# Nanobody substitutions at the surface of V-type ATP synthase subunit F

Target, bacterial V-type ATP synthase subunit F: MMEIALIGDRHTIYGFRLAGIKKTFLIEDSRQEDIRGILKDLFEDSTALILITEKIAAKIRVLLEEANRFRKGIMPIILQIPDSGGPLISAVDPMRELIKRTVGFEIA

Starting nanobody: QVQLQESGGGLVQAGGSLRLSCAASGRTSDISQMGWFRQAPGKEREFVAAVYLDWDKTYYADSVKGRFTISRDNAKNTVFLQMNSLKPEDTAVYYCAGSDPYLSPSRPNLYDYWGKGTQVTVSS

Modelled complex:
Amino acid sequence: MMEIALIGDRHTIYGFRLAGIKKTFLIEDSRQEDIRGILKDLFEDSTALILITEKIAAKIRVLLEEANRFRKGIMPIILQIPDSGGPLISAVDPMRELIKRTVGFEIA
Amino acid sequence: QVQLQESGGGLVQAGGSLRLSCAASGRTSDISQMGWFRQAPGKEREFVAAVYLDWDKTYYADSVKGRFTISRDNAKNTVFLQMNSLKPEDTAVYYCAGSDPYLSPSRPNLYDYWGKGTQVTVSS
């Protein structure tokens, strides 16, 4: 259905992976060239939604703008989320409702 | 809680081929990315190839492009490195590495799990 990617810190990533989100990226200590490649691949693969934690989004803002030049249409949608999410037992349904409210259509 | 085991190393003549295997066991559903690194004596560990498992994206070091192929067997949680047209400079200990989240494929410091390595020796 709709594919979601998450770029975040280790704590947030493990919380979302526990909830079943597999397309998660840890880019701490990554070189700009590597991050650029990841973003290019995400845009080329028609990712529907990219969730990015706030500190990381600020750090890679220029790289995000560069990748955005390859966008065709409205996808991927980029949504910033809080940096420290805490332990997540299961947040899939609440997260789906937040995303639905934000982007205006249902996700899988 | 993830264990990686390499196999398939050995001695081969230049121009020959060798196939390495890396079997993952334990909580393999927590592995998103697997890769191969190599280390020759006196050198730093260098990237060879990687695959994003749920995405099927592959990456290769320039020195092995066209000669090496990374592939996988989902049923057995196994990743392979087919090495063709081997050269003496490919001689090294080859390590399998794995990670829970997707990472920059070429950065060994980011991988969480490592095998013990298998020796590949290419004679002239």

The site spans a target helix carrying R10, I13, Y14 and R17, a loop from K23 to R31, and a second helix running from D34 to D45. The binder meets it mainly through CDR2 and CDR3. All structures and binding effects here are computed from models, and none is measured. Numbering is sequential along each chain, with no antibody scheme applied. Each mutant is compared with its parent, the best design up to that point.

## CDR2 and CDR3 around the target's central loop

The pair K57→S and S104→T in the binder is predicted to weaken binding to the target. In the parent, K57 of CDR2 forms a salt bridge with target D45, and S104 of CDR3 hydrogen-bonds to target D34. The mutant cannot be placed reliably. Lost charge at 57 or added bulk at 104 could be responsible.

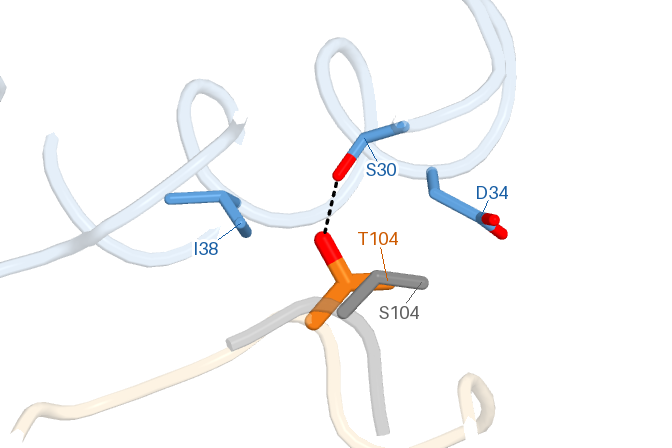
S104→T near target S30, D34 and I38, with the old side chain gray, the new one orange and target residues blue. The close-ups each come from a single predicted structure, whose polar contacts are dashed; the text goes by what most predictions agree on, which may be fewer bonds.

Binding is next examined for Y102→V in CDR3, and the predicted result is a loss relative to the parent. The tyrosine lies along target K23, T24 and F25, while its backbone pairs with T24 and L26. The mutant's placement is uncertain, but valine probably covers too little of this surface.

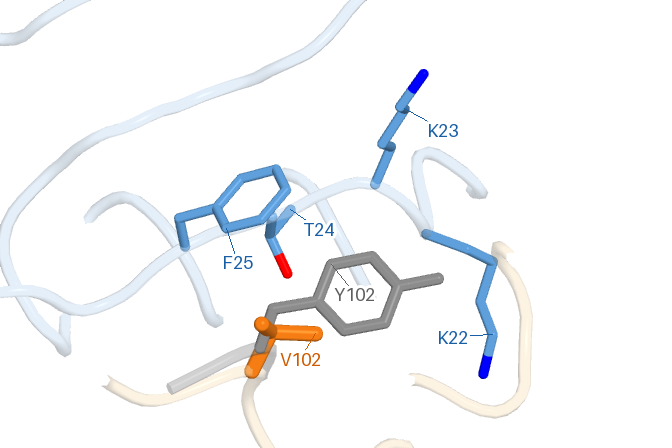
Y102→V beside target K22, K23, T24 and F25.

S32→T with W55→F weakens predicted binding. In the parent, S32 of CDR1 hydrogen-bonds to target R17. W55 of CDR2 rests against target K23, F25, D41 and L42 and hydrogen-bonds to D45. Phenylalanine lacks the indole NH, which may matter, but no dependable complex emerges and the substitutions are not separated.

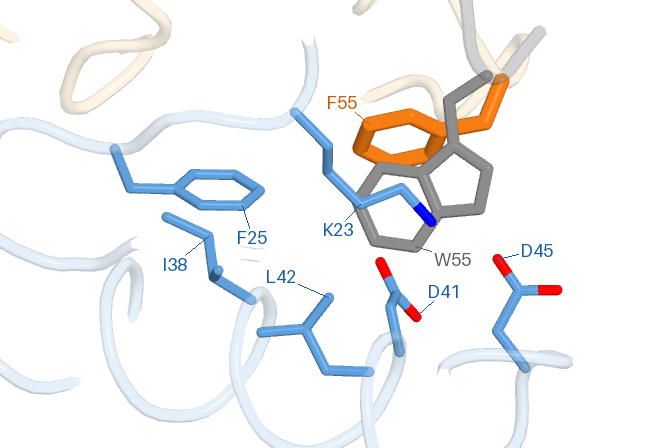
W55→F among target K23, F25, I38, D41, L42 and D45.

Combining W55→N and K57→N in the binder is also expected to weaken binding. It removes both the broad ring and the positive charge facing target D41 and D45. Short amides plausibly replace neither, although the model offers no trustworthy arrangement to inspect.

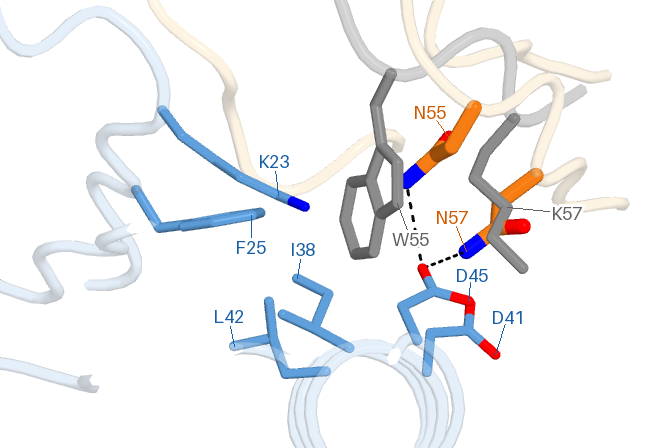
W55→N and K57→N near target K23, F25, I38, D41, L42 and D45.

For Y52→F with P101→L, the predicted result is a large gain over the parent. In CDR2, F52 keeps the tyrosine's contact with target F25 and adds I38. In CDR3, P101 touches target I13 and L26, whereas L101 extends across I13, Y14 and R17. Binder S104 and S106 gain hydrogen bonds to target R31 and D34, respectively, while binder D100 loses its salt bridge with R17. Better nonpolar coverage is a likely explanation, though neither substitution can be credited alone. Both are carried forward.

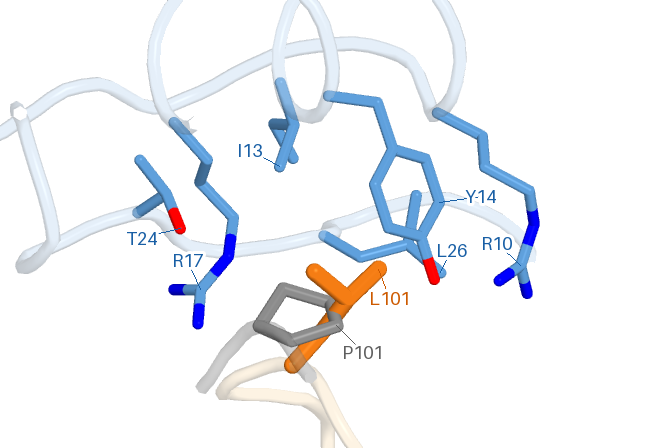
P101→L among target R10, I13, Y14, R17, T24 and L26.

Y102→I with P105→D greatly weakens predicted binding, and the complex is again poorly defined. Isoleucine, like valine, removes the ring lying along target K23 to F25. Aspartate puts a negative charge where the binder's proline touches target D34. Either change could be costly.

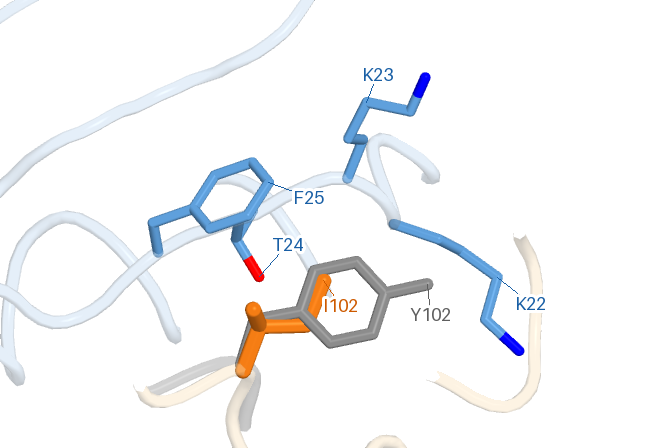
Y102→I beside target K22, K23, T24 and F25, with the mutant laid onto the earlier design's pose.

## CDR3 between the target's helices

L103→V in the binder is predicted to strengthen binding to the target. The leucine only grazes target L26 and I38, whereas valine sits against L26. The shorter, branched side chain appears to fit this part of CDR3 better, and V103 joins the parent.

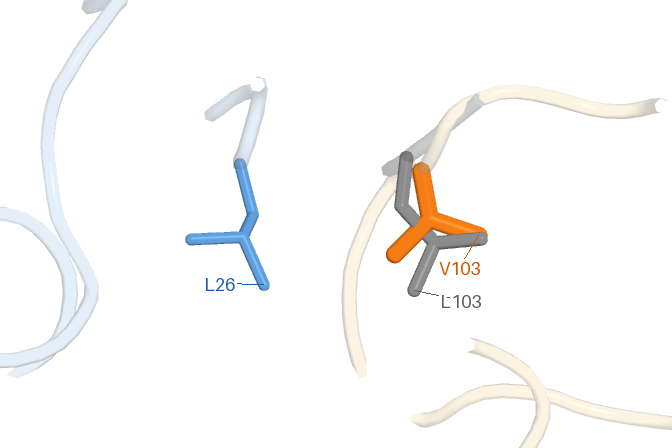
L103→V next to target L26.

Examined for binding, the P105→N mutant shows a large predicted loss. A backbone hydrogen bond to target D34 replaces the proline's close contact with that residue. However, binder S104 loses its bond to the target R31 backbone, and binder L110 leaves target D29. Proline's rigidity may hold CDR3 in a shape that supports these neighbors.

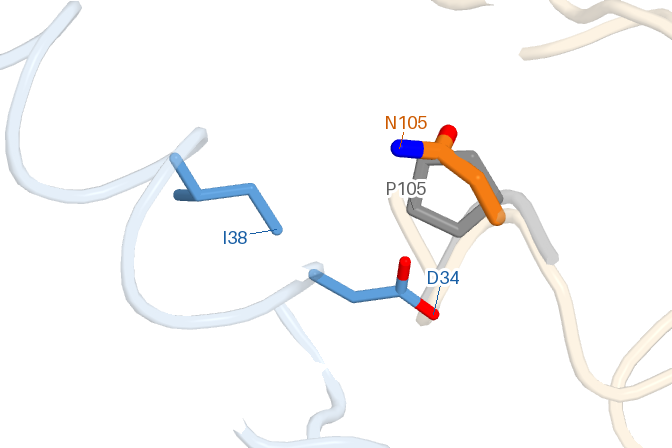
P105→N near target D34 and I38.

S106→A sharply weakens predicted binding. The serine hydrogen-bonds to target R31 and D34, but alanine has no hydroxyl and makes only marginal contact with them. Binder S104 shifts its bonding from target R31 toward L26 and S30, which apparently does not compensate.

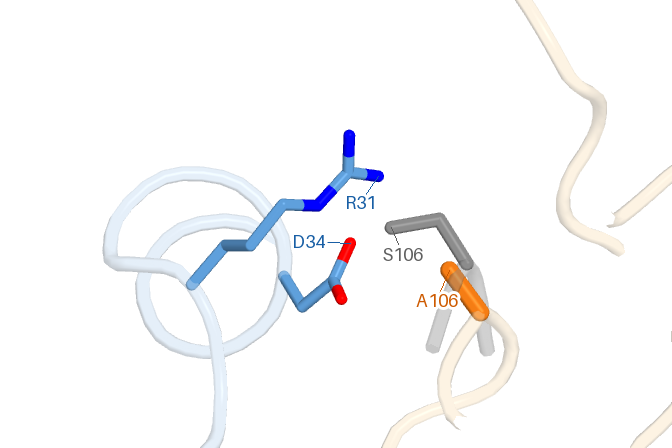
S106→A beside target R31 and D34.

Placing L101→E in the binder is expected to weaken binding. Glutamate forms a salt bridge with target R10 but gives up the leucine's contacts with I13, Y14, R17 and L26. Covering this largely nonpolar patch seems to be worth more than the charge pair.

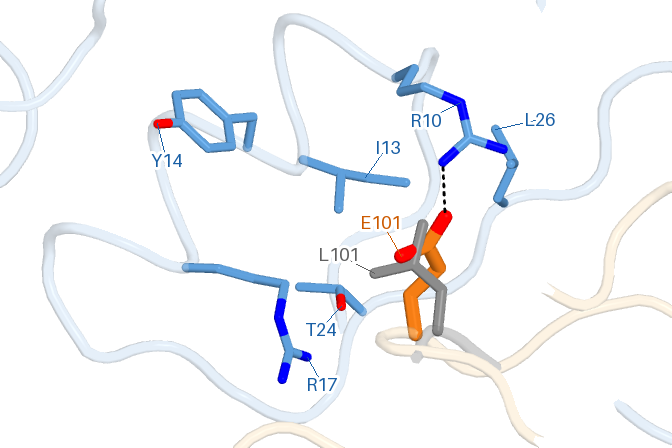
L101→E among target R10, I13, Y14, R17, T24 and L26.

With S104→R, the computed result is a large loss relative to the parent. The serine nestles against target S30 and D34, hydrogen-bonding to D34 and the R31 backbone. Arginine makes a salt bridge with D34 but loses the S30 and R31 contacts, and binder R107 and L110 also lose contacts. It is probably too long for this position.

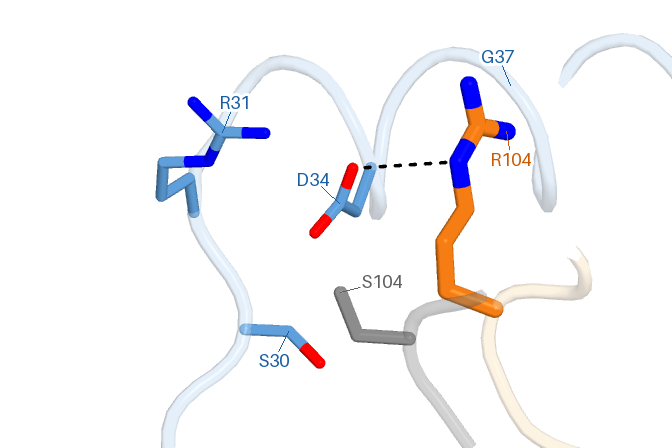
S104→R near target S30, R31, D34 and G37.

S104→E also greatly weakens predicted binding. Glutamate keeps the bond to the target R31 backbone and reaches I27 and I35, but it loses the bond to D34 and brings a like charge close to it. Repulsion may contribute, although losses with both charges point to size as a shared problem.

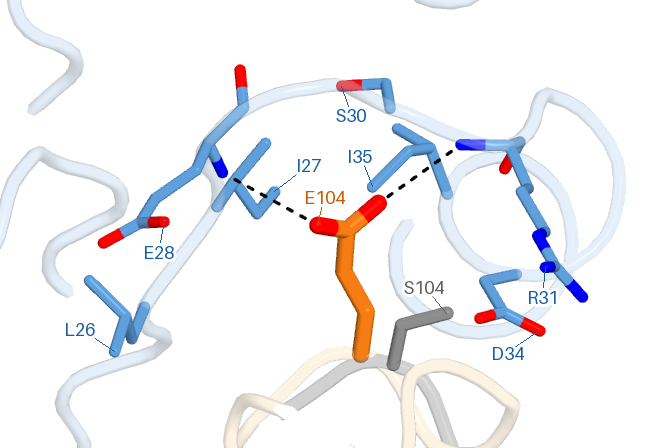
S104→E among target L26, I27, E28, S30, R31, D34 and I35.

## The D34 to D45 helix and its flanks

Y59→F in the binder's CDR2 is predicted to weaken binding markedly. Removing the hydroxyl eliminates the hydrogen bond to target D41, and the ring keeps no stable contact. Binder W55 also loses target D41 and L42, although binder K57 gains a salt bridge with D41. The hydroxyl likely helps seat CDR2 against the helix.

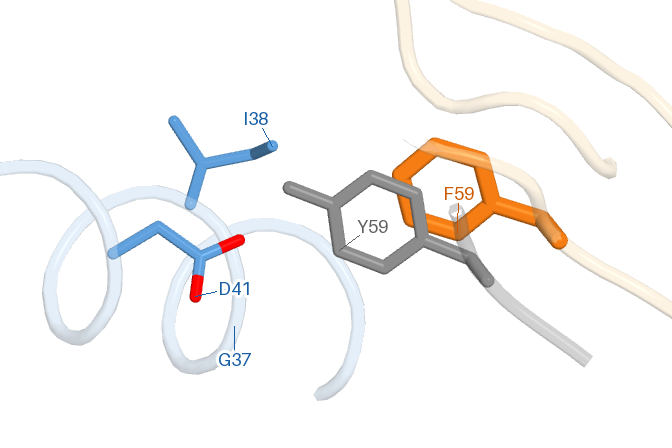
Y59→F near target G37, I38 and D41.

Binding for S106→Y with L110→F comes out as a large predicted loss. Y106 leans on target D34 without the serine's hydrogen bonds to R31 and D34, while F110 touches target D29 as the leucine does. Binder F52 and S104 also lose contacts, despite gains elsewhere. The alanine result makes position 106 the likelier cause, but F110 is not tested alone.

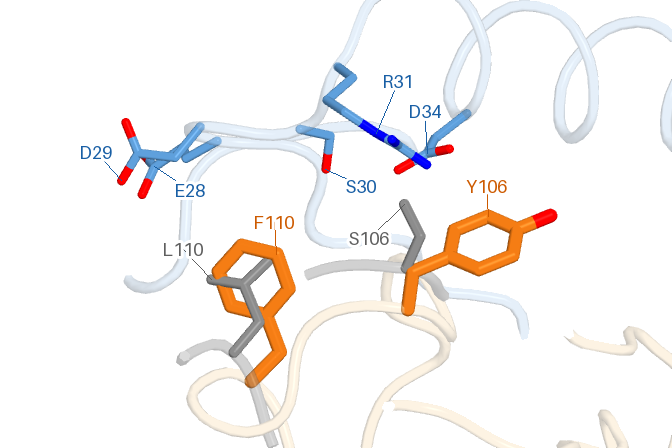
L110→F and S106→Y near target E28, D29, S30, R31 and D34.

S104→I strongly weakens predicted binding. Isoleucine adds contacts with target I27 and I35 but forfeits the hydrogen bonds to D34 and the R31 backbone. The salt bridge from binder K57 to target D45 also disappears. As with arginine and glutamate, a larger residue seems to disturb the surrounding fit.

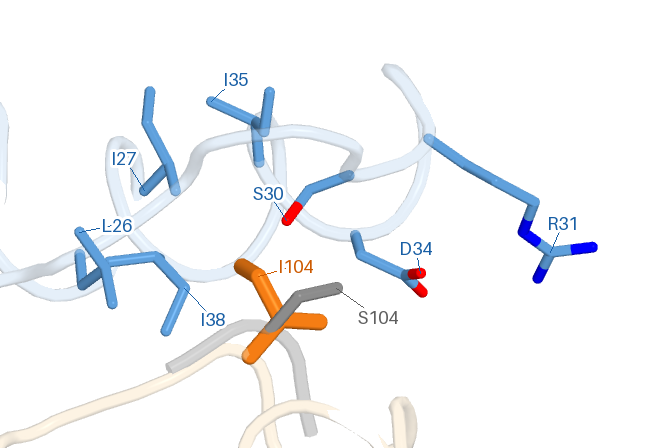
S104→I among target L26, I27, S30, R31, D34, I35 and I38.

## Nonpolar and polar faces of CDR3

L101→V in the binder leaves predicted binding about as it is. Valine retains target I13 and R17 while losing Y14 and L26. Taken with the glutamate result, this suggests that nonpolar contact with I13 and R17 matters more than the leucine's full reach. The parent keeps L101.

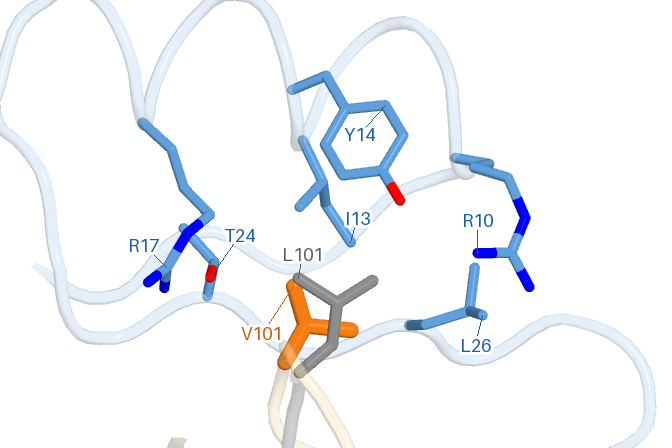
L101→V among target R10, I13, Y14, R17, T24 and L26.

Examining R107→A gives a large predicted gain over the parent. Alanine loses the arginine's hydrogen bond to the target D29 backbone but still touches R31. Binder S104 trades its S30 contact and R31 hydrogen bond for backbone pairing with target L26, contact with I27 and a bond to the E28 backbone. Removing a long, positive side chain beside target R31 may ease crowding or repulsion and let CDR3 settle. A107 is carried forward.

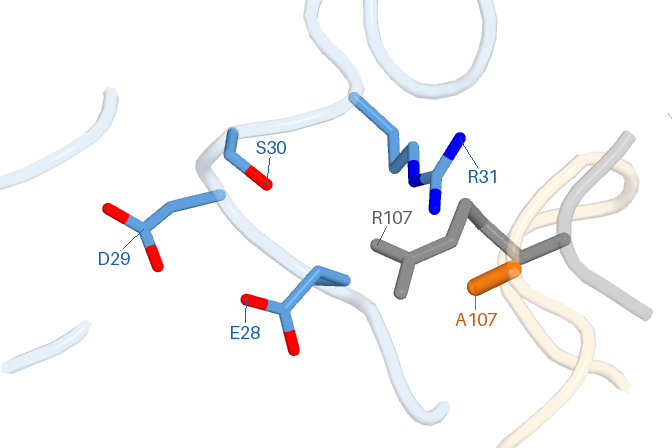
R107→A beside target E28, D29, S30 and R31.

S106→T greatly weakens predicted binding. Threonine preserves the hydrogen bonds to target D34 but loses the backbone bond to R31. Binder S104 moves from target I27, E28 and R31 toward S30. A hydroxyl alone therefore seems insufficient, and the extra methyl group may displace the loop.

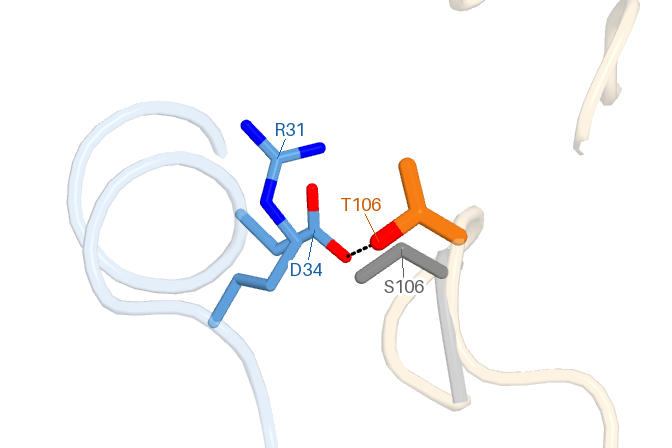
S106→T beside target R31 and D34.

## The assembled interface

The best design carries Y52→F, P101→L, L103→V and R107→A. Its interface is modelled with confidence, and it is predicted to bind far better than the starting nanobody.

Final sequence: QVQLQESGGGLVQAGGSLRLSCAASGRTSDISQMGWFRQAPGKEREFVAAVFLDWDKTYYADSVKGRFTISRDNAKNTVFLQMNSLKPEDTAVYYCAGSDLYVSPSAPNLYDYWGKGTQVTVSS

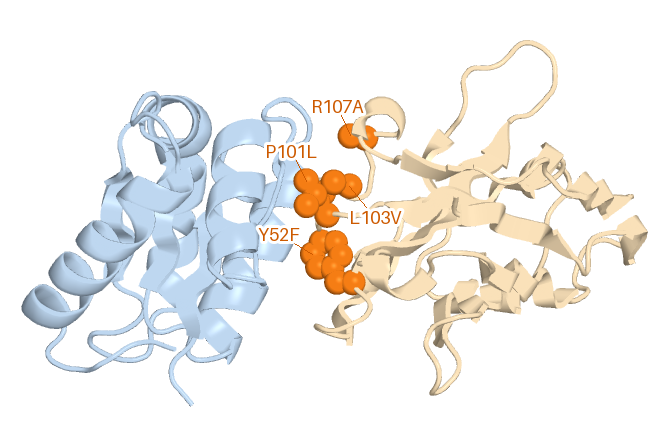
The whole final complex, with the target pale blue, the binder pale orange and side chains that differ from the start as orange spheres.

The predictions favor nonpolar coverage of the target's central loop and adjacent helices. Binder F52 meets target F25 and I38, leucine or valine at 101 covers I13 and R17, and V103 rests on L26. Y102 lays its ring along K23 and F25 while pairing with the L26 backbone.

Against target D41 and D45, the predictions favor hydrogen-bond donors and positive charge, supplied by binder W55, K57 and Y59. The evidence is clearest for the Y59 hydroxyl, since W55 and K57 change only in double mutants. Around target R31 and D34, they favor a compact CDR3 segment, with serine at 104 and 106, proline at 105 and alanine at 107.

The changes to avoid, on these predictions, are enlarging S104, replacing P105 or S106, removing the Y102 ring or Y59 hydroxyl, and putting glutamate at 101. In these models, a new salt bridge does not make up for a poorer fit.